Minibinder design against a Chryseobacterium T9SS type B sorting domain

The target is a Chryseobacterium protein containing a T9SS type B sorting domain, and the sequence used may be just one domain of it. The binder is an 88-residue minibinder.

Target sequence: MRTKSGCYIGQKNFSIFNIPNAISPNADGVNDTWKISGLENYPGTEVYLYDRQGAIIYKEIIKKKPFQWDGKYDSQPVATGNYWYTIKVSDGRIYNGWLLIKNR

Starting binder: DNDPAFLEGYSEEVKQIYDLIQMLFNMIRRFLRAKGLSRAEAREILEIHLNIARYLRSMIRNTPGVPERLKRSVRRLFRIINALRAAQ

The predicted pose of the binder on its target:
């Protein structure tokens, strides 16, 4: 009798991520933080956020807690604007895009 | 190179391509000014630059009406990044 789990070739089990493209950190409970569910299932995933001048304004290496960022650098809100993200998932997937941050 | 006048009349996608090109040139300038990078750190940074350049190439392929000026800039970015990677 052949086992149903005898070959794993050609089968992929992975999460699909919902990556928001805008946040408004103003502590009113609506879109206050940048949340990406499921990254915690891929420890070693790297999240980078860049300003328009190409400087890193946030970097995190994912461990076991869900990813969430409050829009602050050194406890100060970042300026309103578009920021570039690169997410290098530990399984080799790469996601790129703009994040609009609207701060008060 | 910060000349938004030539972008008048272009789509938002073309404007986004322009912005990302400028950001990547700035990232390269920051790399060139950085001090104390190990070889491994430099290679990692340049891999990120290369991945962004590949994303730009995909955006250009999928966006109608991209001016040749921007296509040339992306080709220049690839040349610069690949030369920097080879020098590591």
């Amino acid at each position: 009798m052949r086992t149903k789990s005898g070959c794993y070739i050609g089968q992929k089990n992975f999460s699909i991520f919902n990556i928001p493209n805008a946040i408004s950190p103003n502590a009113d409970g609506v879109n206050d933080t940048w949340k990406i569910s499921g990254l915690e299932n891929y420890p070693g995933t790297e999240v980078y956020l860049y300003d328009r001048q190409g400087a890193i304004i946030y970097k995190e290496i994912i461990k076991k807690k869900p990813f969430q960022w409050d829009g602050k650098y050194d406890s100060q809100p970042v300026a309103t604007g578009n920021y570039w993200y690169t997410i290098k998932v530990s399984d080799g997937r790469i996601y790129n895009g703009w994040l609009l941050i609207k701060n008060r | 190179d910060n000349d938004p006048a030539f972008l008048e009349g272009y789509s938002e996608e073309v404007k986004q391509i322009y912005d990302l090109i400028q950001m990547l040139f700035n990232m390269i300038r920051r790399f060139l000014r950085a001090k104390g990078l190990s070889r491994a750190e430099a290679r990692e940074i340049l891999e990120i630059h290369l991945n962004i350049a590949r994303y730009l190439r995909s955006m250009i392929r999928n966006t109608p009406g991209v001016p040749e000026r921007l296509k040339r800039s992306v080709r220049r970015l690839f040349r610069i990044i690949n030369a920097l990677r080879a020098a590591q």

The site combines a strand surface (target E46, Y48, Y50, W84, T86, K88, I94, N96 and W98) with a loop running from target D51 to A55. The binder meets it with helix 1, which includes positions 19 to 30, and helix 2, which includes positions 44 to 55.

Nothing here is measured: all structures and effects on binding come from computation. Each variant is built on, and compared with, the best design so far, called the parent sequence. Replacements are always in the binder.

1. N to Y at position 51, in helix 2, replaces a residue that rests against target I94. Predicted binding is improved, and this becomes the parent sequence. The tyrosine keeps that contact and also reaches target K88, so its ring probably helps by covering more nonpolar surface.

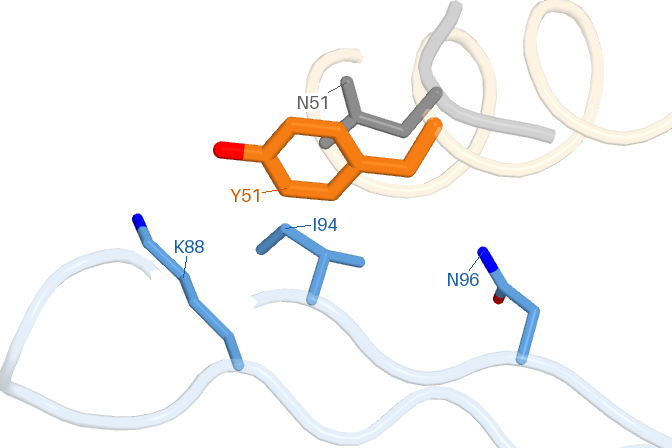
N to Y at position 51 near target K88, I94 and N96, with the old side chain gray, the new one orange and target residues blue. Throughout, dashed lines are the polar contacts of just the one model drawn; only those that persist from model to model count as bonds in the text.

2. L to Y at position 20, in helix 1, changes a leucine lying against target W84 and W98. Predicted affinity is far lower, and the variant is dropped. The binder has no reliable placement, so new contacts cannot be read; a tyrosine may be too bulky beside the two tryptophans.

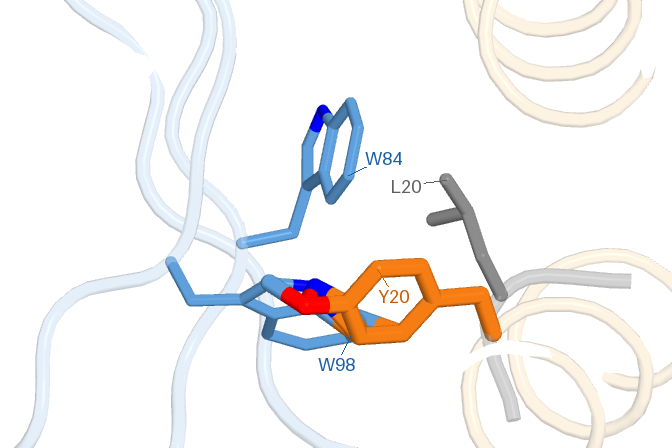
L to Y at position 20, with target W84 and W98.

3. M to L at position 23 comes with E to Q at position 47. The methionine touches target R52, W84 and W98, and the glutamate forms a salt bridge with target K88. The pair is predicted to be helpful, and both enter the parent sequence. L23 keeps all three partners, while Q47 has no consistent contact. Binder N26 gains a hydrogen bond to the backbone of target R52, and binder L20 loses touch with target W98. Leucine may seat helix 1 better against the loop, but neither replacement can be credited alone.

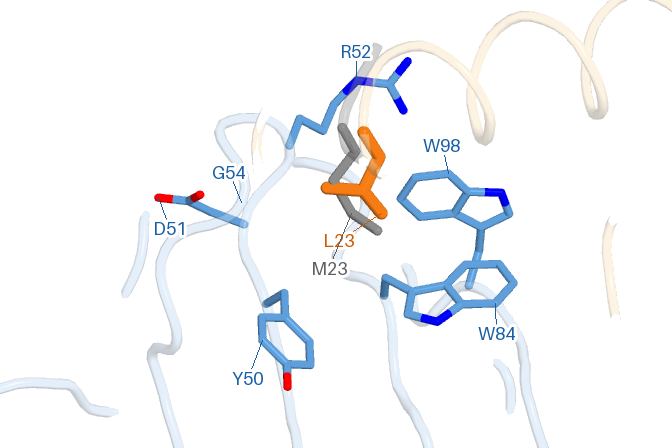
M to L at position 23, with target Y50, D51, R52, G54, W84 and W98.

4. L to E at position 23 swaps the leucine that sits against target R52, W84 and W98. This is expected to hurt badly, and leucine stays. No dependable binding arrangement emerges. Burying a charge against the tryptophans probably costs more than the nearby arginine can repay.

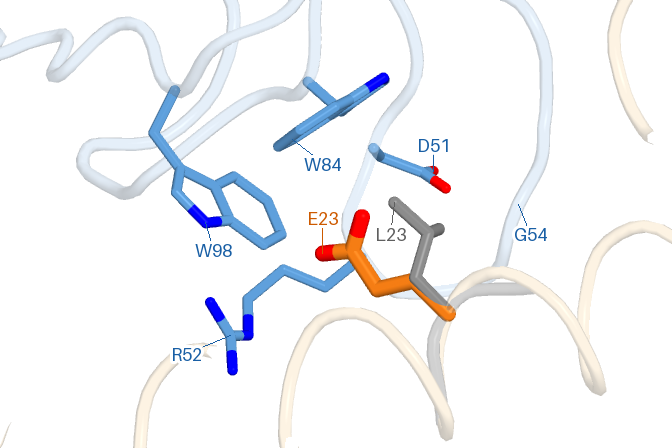
L to E at position 23, laid onto the parent's pose, with target D51, R52, G54, W84 and W98.

5. E to W at position 44, in helix 2, replaces a glutamate that in this parent forms a salt bridge with target K59. Predicted binding is reduced, so the variant is set aside. The tryptophan hydrogen-bonds to target E46 and Y48 and leans on Y48 and K88. These added contacts do not explain the loss, though a large ring may fit awkwardly at this polar edge.

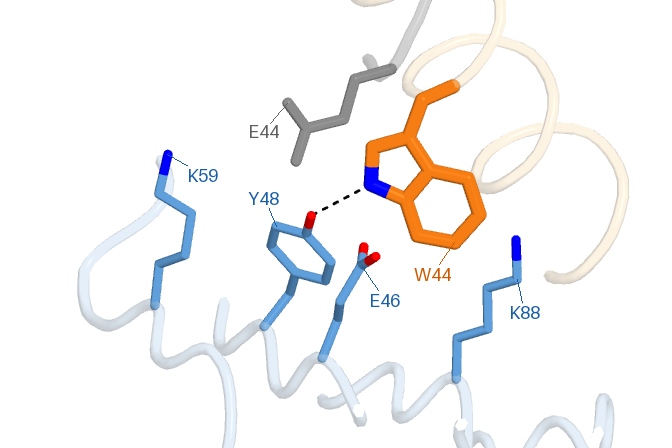
E to W at position 44, with target E46, Y48, K59 and K88.

6. I to V at position 52 shortens a helix 2 side chain that contacts target W84. Predicted binding is essentially unchanged, and the parent sequence stands. Valine still reaches the tryptophan, which suggests that the missing methyl group contributes little.

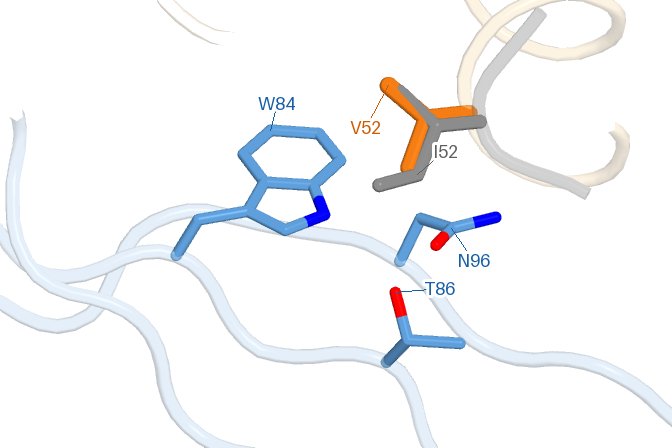
I to V at position 52, with target W84, T86 and N96.

7. S takes over in the replacement E to S at position 44, where the glutamate pairs with target K59. The change is predicted to be harmless but brings no gain, so it is not kept. Serine only grazes target E46 and Y48, and binder I48 loses contact with target Y50. The salt bridge appears dispensable.

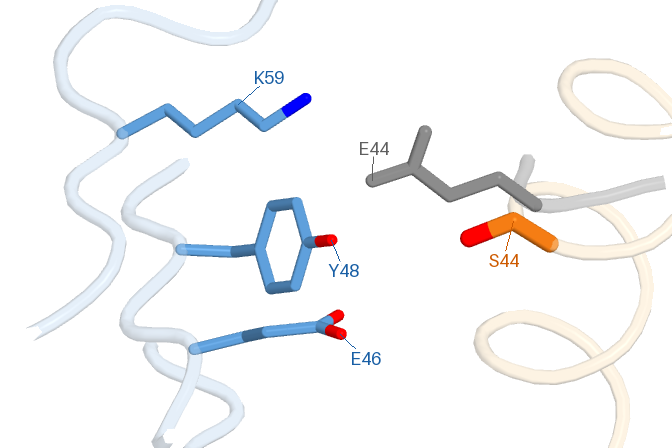
E to S at position 44, with target E46, Y48 and K59.

8. Y to S at position 51 replaces the ring lying against target K88 and I94. Predicted affinity is higher, and serine joins the parent sequence. It still touches I94 and adds a hydrogen bond to target N96. Binder L20 regains target W98, while binder I48 trades target Y50 for K88. Since tyrosine outranks asparagine, size alone is no guide here: the ring may offer packing, and serine a well-placed hydroxyl that is worth more.

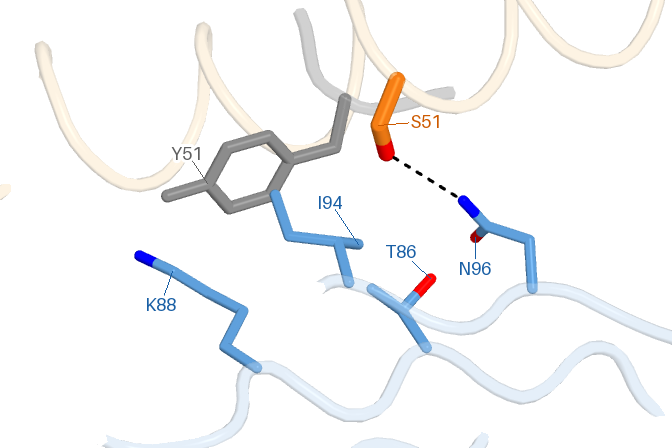
Y to S at position 51, with target T86, K88, I94 and N96.

9. E to D at position 44 shortens a glutamate that now forms a salt bridge with target K88 and lies near the like charge of target E46. Predicted binding stays about level, and glutamate is retained. Aspartate keeps the bridge without the close approach to E46, so that repulsion seems to matter little.

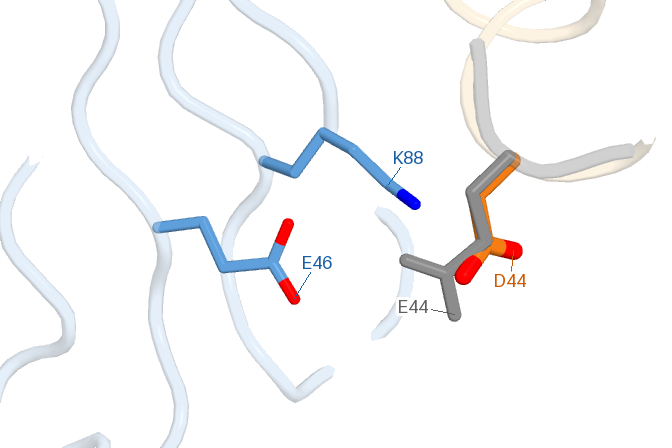
E to D at position 44, with target E46 and K88.

10. L to Q at position 20 is combined with I to V at position 52. Both old residues touch target W84, and the leucine also touches W98. The combination is predicted to be very harmful and is discarded. Both new residues keep those partners. Because V52 was tolerated in variant 6, on an earlier parent, the likelier cause is glutamine's polar amide against the tryptophans.

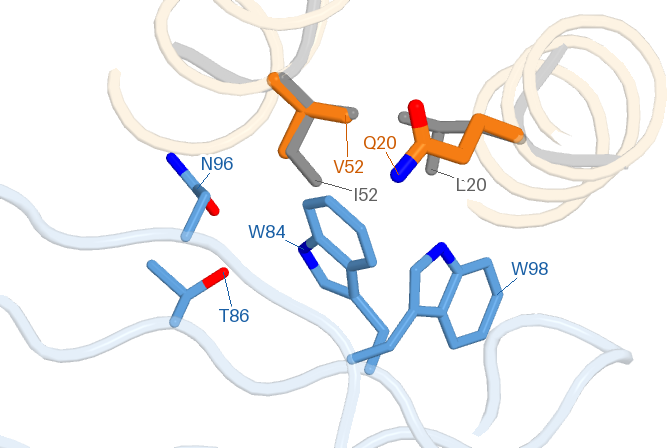
L to Q at position 20 and I to V at position 52, with target W84, T86, N96 and W98.

11. M to V at position 27 accompanies Y to L at position 55. The methionine lies on target Y50 and G54, and the tyrosine on target W84 and N96. Predicted binding is sharply reduced, and neither is kept. V27 retains both partners, but L55 reaches only W84, and binder I48 loses target K88. Either smaller side chain could leave the interface less well filled.

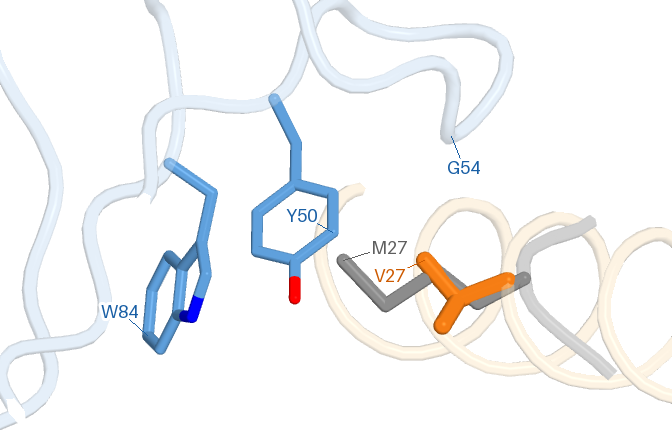
M to V at position 27, with target Y50, G54 and W84.

12. Q to I at position 47 is paired with I to A at position 48. In this parent the glutamine hydrogen-bonds to target K88 and touches I94, while the isoleucine spans target Y48, T86 and K88. Predicted affinity is much lower, and the parent sequence is unchanged. I47 finds no lasting partner, A48 just brushes target Y50, and binder S51 loses its bond to target N96. Helix 2 probably loses much of its grip on the strands, though the two effects cannot be separated.

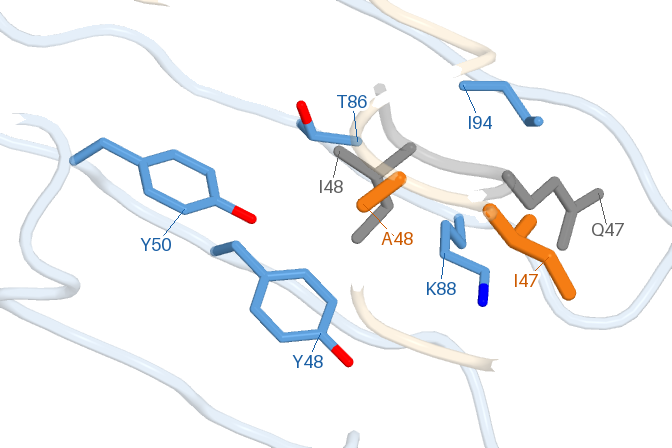
I to A at position 48 and Q to I at position 47, with target Y48, Y50, T86, K88 and I94.

13. L to I at position 23 comes with R to L at position 30. The leucine contacts target R52, W84 and W98; the arginine hydrogen-bonds to the backbone of target Q53 and lies over G54 and A55. Together they are expected to hurt greatly and are not adopted. I23 misses W84, and L30 keeps the packing but has no side-chain donor for the bond. Binder D19 gains target W98, and binder I48 loses target K88. Either altered branching or the missing hydrogen bond could be responsible.

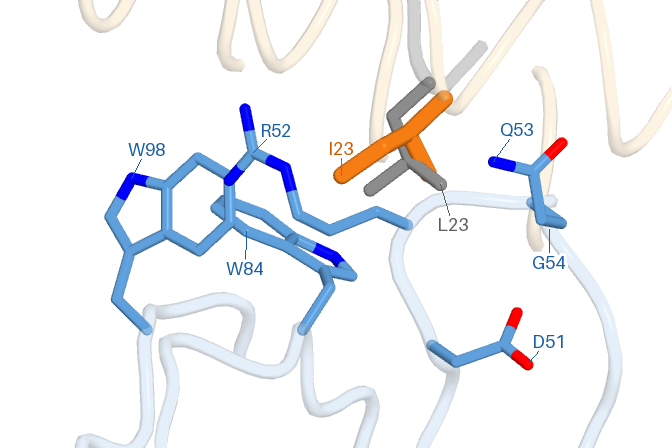
L to I at position 23, with target D51, R52, Q53, G54, W84 and W98.

14. L to V at position 20 trims the residue facing target W84 and W98. Predicted affinity is about the same, so leucine remains. Valine touches both rings. Alongside the tyrosine and glutamine results, this suggests that the position needs a modest nonpolar side chain.

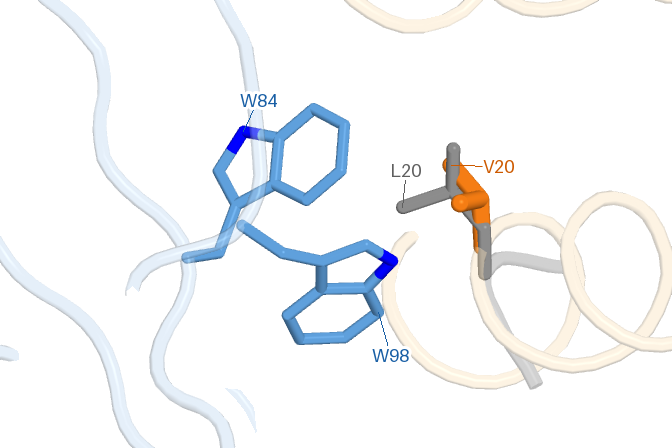
L to V at position 20, with target W84 and W98.

15. L to M at position 23 and S to N at position 51 restore two starting residues. The leucine meets target R52, W84 and W98, and the serine touches target I94 and bonds to N96. Predicted binding is greatly reduced, and both reversions are dropped. M23 misses W98, and N51 keeps only I94. Binder D19 gains target R52, but binder Q47 loses its bond to target K88, and binder I48 loses target T86 and K88. The two positions may together help seat their neighbors.

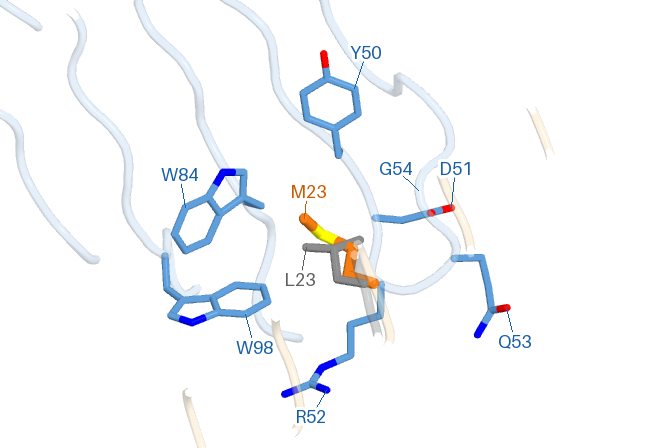
L to M at position 23, with target Y50, D51, R52, Q53, G54, W84 and W98.

16. E to Q at position 44 neutralizes the side chain that pairs with target K88 and sits near E46. It is predicted to be harmless, with no advantage, and is not carried forward. Glutamine makes only faint contact with K88. The lost attraction and lost repulsion may cancel, or both may be weak.

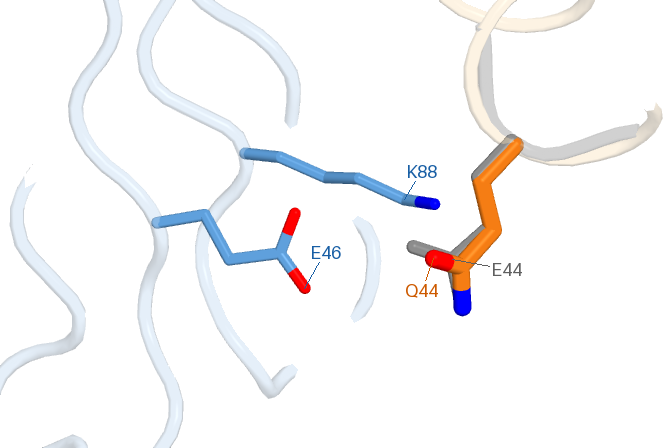
E to Q at position 44, with target E46 and K88.

17. I to L at position 48 joins I to A at position 52. The first isoleucine covers target Y48, T86 and K88, and the second touches target W84. Predicted affinity is far lower, so both isoleucines stay. L48 keeps only Y48, while A52 still meets W84 with a much smaller side chain. Thinner packing under helix 2 is the likely cause, from either replacement or both.

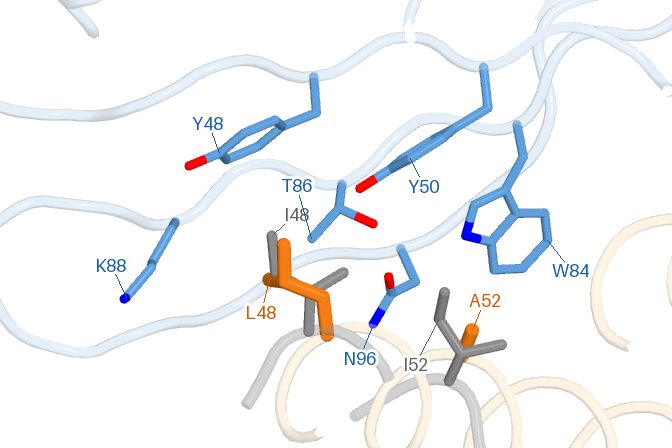
I to L at position 48 and I to A at position 52, with target Y48, Y50, W84, T86, K88 and N96.

18. Q to E at position 47 is made with I to F at position 52. The glutamine bonds to target K88 and touches I94, and the isoleucine rests on target W84. The pair is predicted to be harmful and is left out. E47 holds no stable contact, F52 reaches target Y50, W84, Y85 and N96, and the binder shifts. Binder Q16 and D19 gain bonds to target N82, and Q16 also meets target W98. However, binder L23 loses W98, and binder I48 loses target Y48 and T86. The ring may wedge the binder out of a better fit, although E47 could contribute.

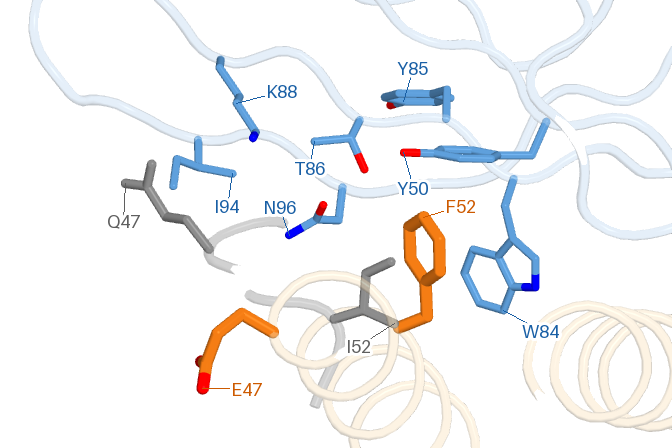
I to F at position 52 and Q to E at position 47, with target Y50, W84, Y85, T86, K88, I94 and N96.

19. N to G at position 26 goes with R to S at position 30. The asparagine bonds to the backbone of target R52 and touches Q53; the arginine bonds to the backbone of Q53 and covers target G54 and A55. This is expected to hurt severely, and the variant is discarded. The binder cannot be placed with confidence. Both links to the loop backbone are probably lost, and glycine may also weaken the helix.

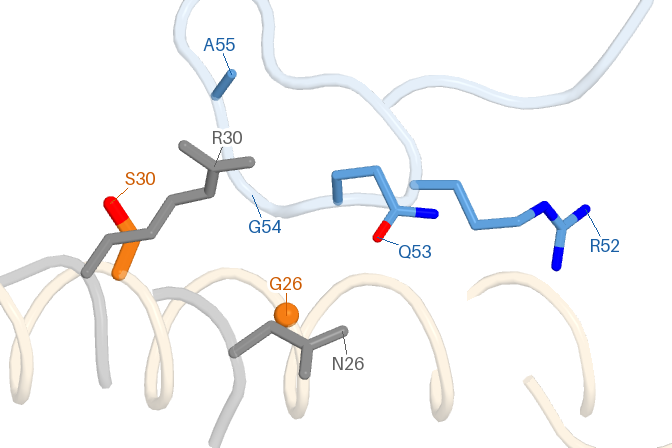
N to G at position 26 and R to S at position 30, with target R52, Q53, G54 and A55.

The best design is variant 8, which differs from the start by M to L at position 23, E to Q at position 47 and N to S at position 51. Its predicted binding is far better than the start's, and its interface is modelled with confidence.

Final binder: DNDPAFLEGYSEEVKQIYDLIQLLFNMIRRFLRAKGLSRAEAREILQIHLSIARYLRSMIRNTPGVPERLKRSVRRLFRIINALRAAQ

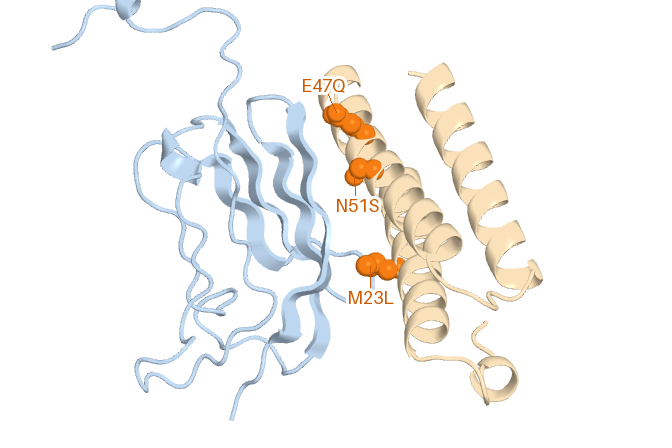
The whole final complex, with the target pale blue, the binder pale orange and side chains that differ from the start as orange spheres.

The predictions favor a binder that covers target W84 and W98 with fitted nonpolar side chains: leucine or valine at position 20, leucine at 23, and isoleucine or valine at 52. Along the target loop, they favor keeping binder N26 and R30 as hydrogen-bond donors to the backbone, with M27 over target Y50 and G54. On the strands, they favor serine at 51 bonding to target N96, supported by binder Q47 at target K88, binder I48 across target Y48, T86 and K88, and binder Y55 on target W84 and N96. Of these positions, 23, 26, 27, 30, 47, 48 and 55 are judged wholly or partly from paired replacements, so their individual needs are less certain. Position 44 accepts small or medium polar residues, acidic or neutral. The predictions disfavor polar or charged groups at 20 and 23, large rings at 20, 44 and probably 52, and trimming the side chains that hold the loop or fill the space under helix 2.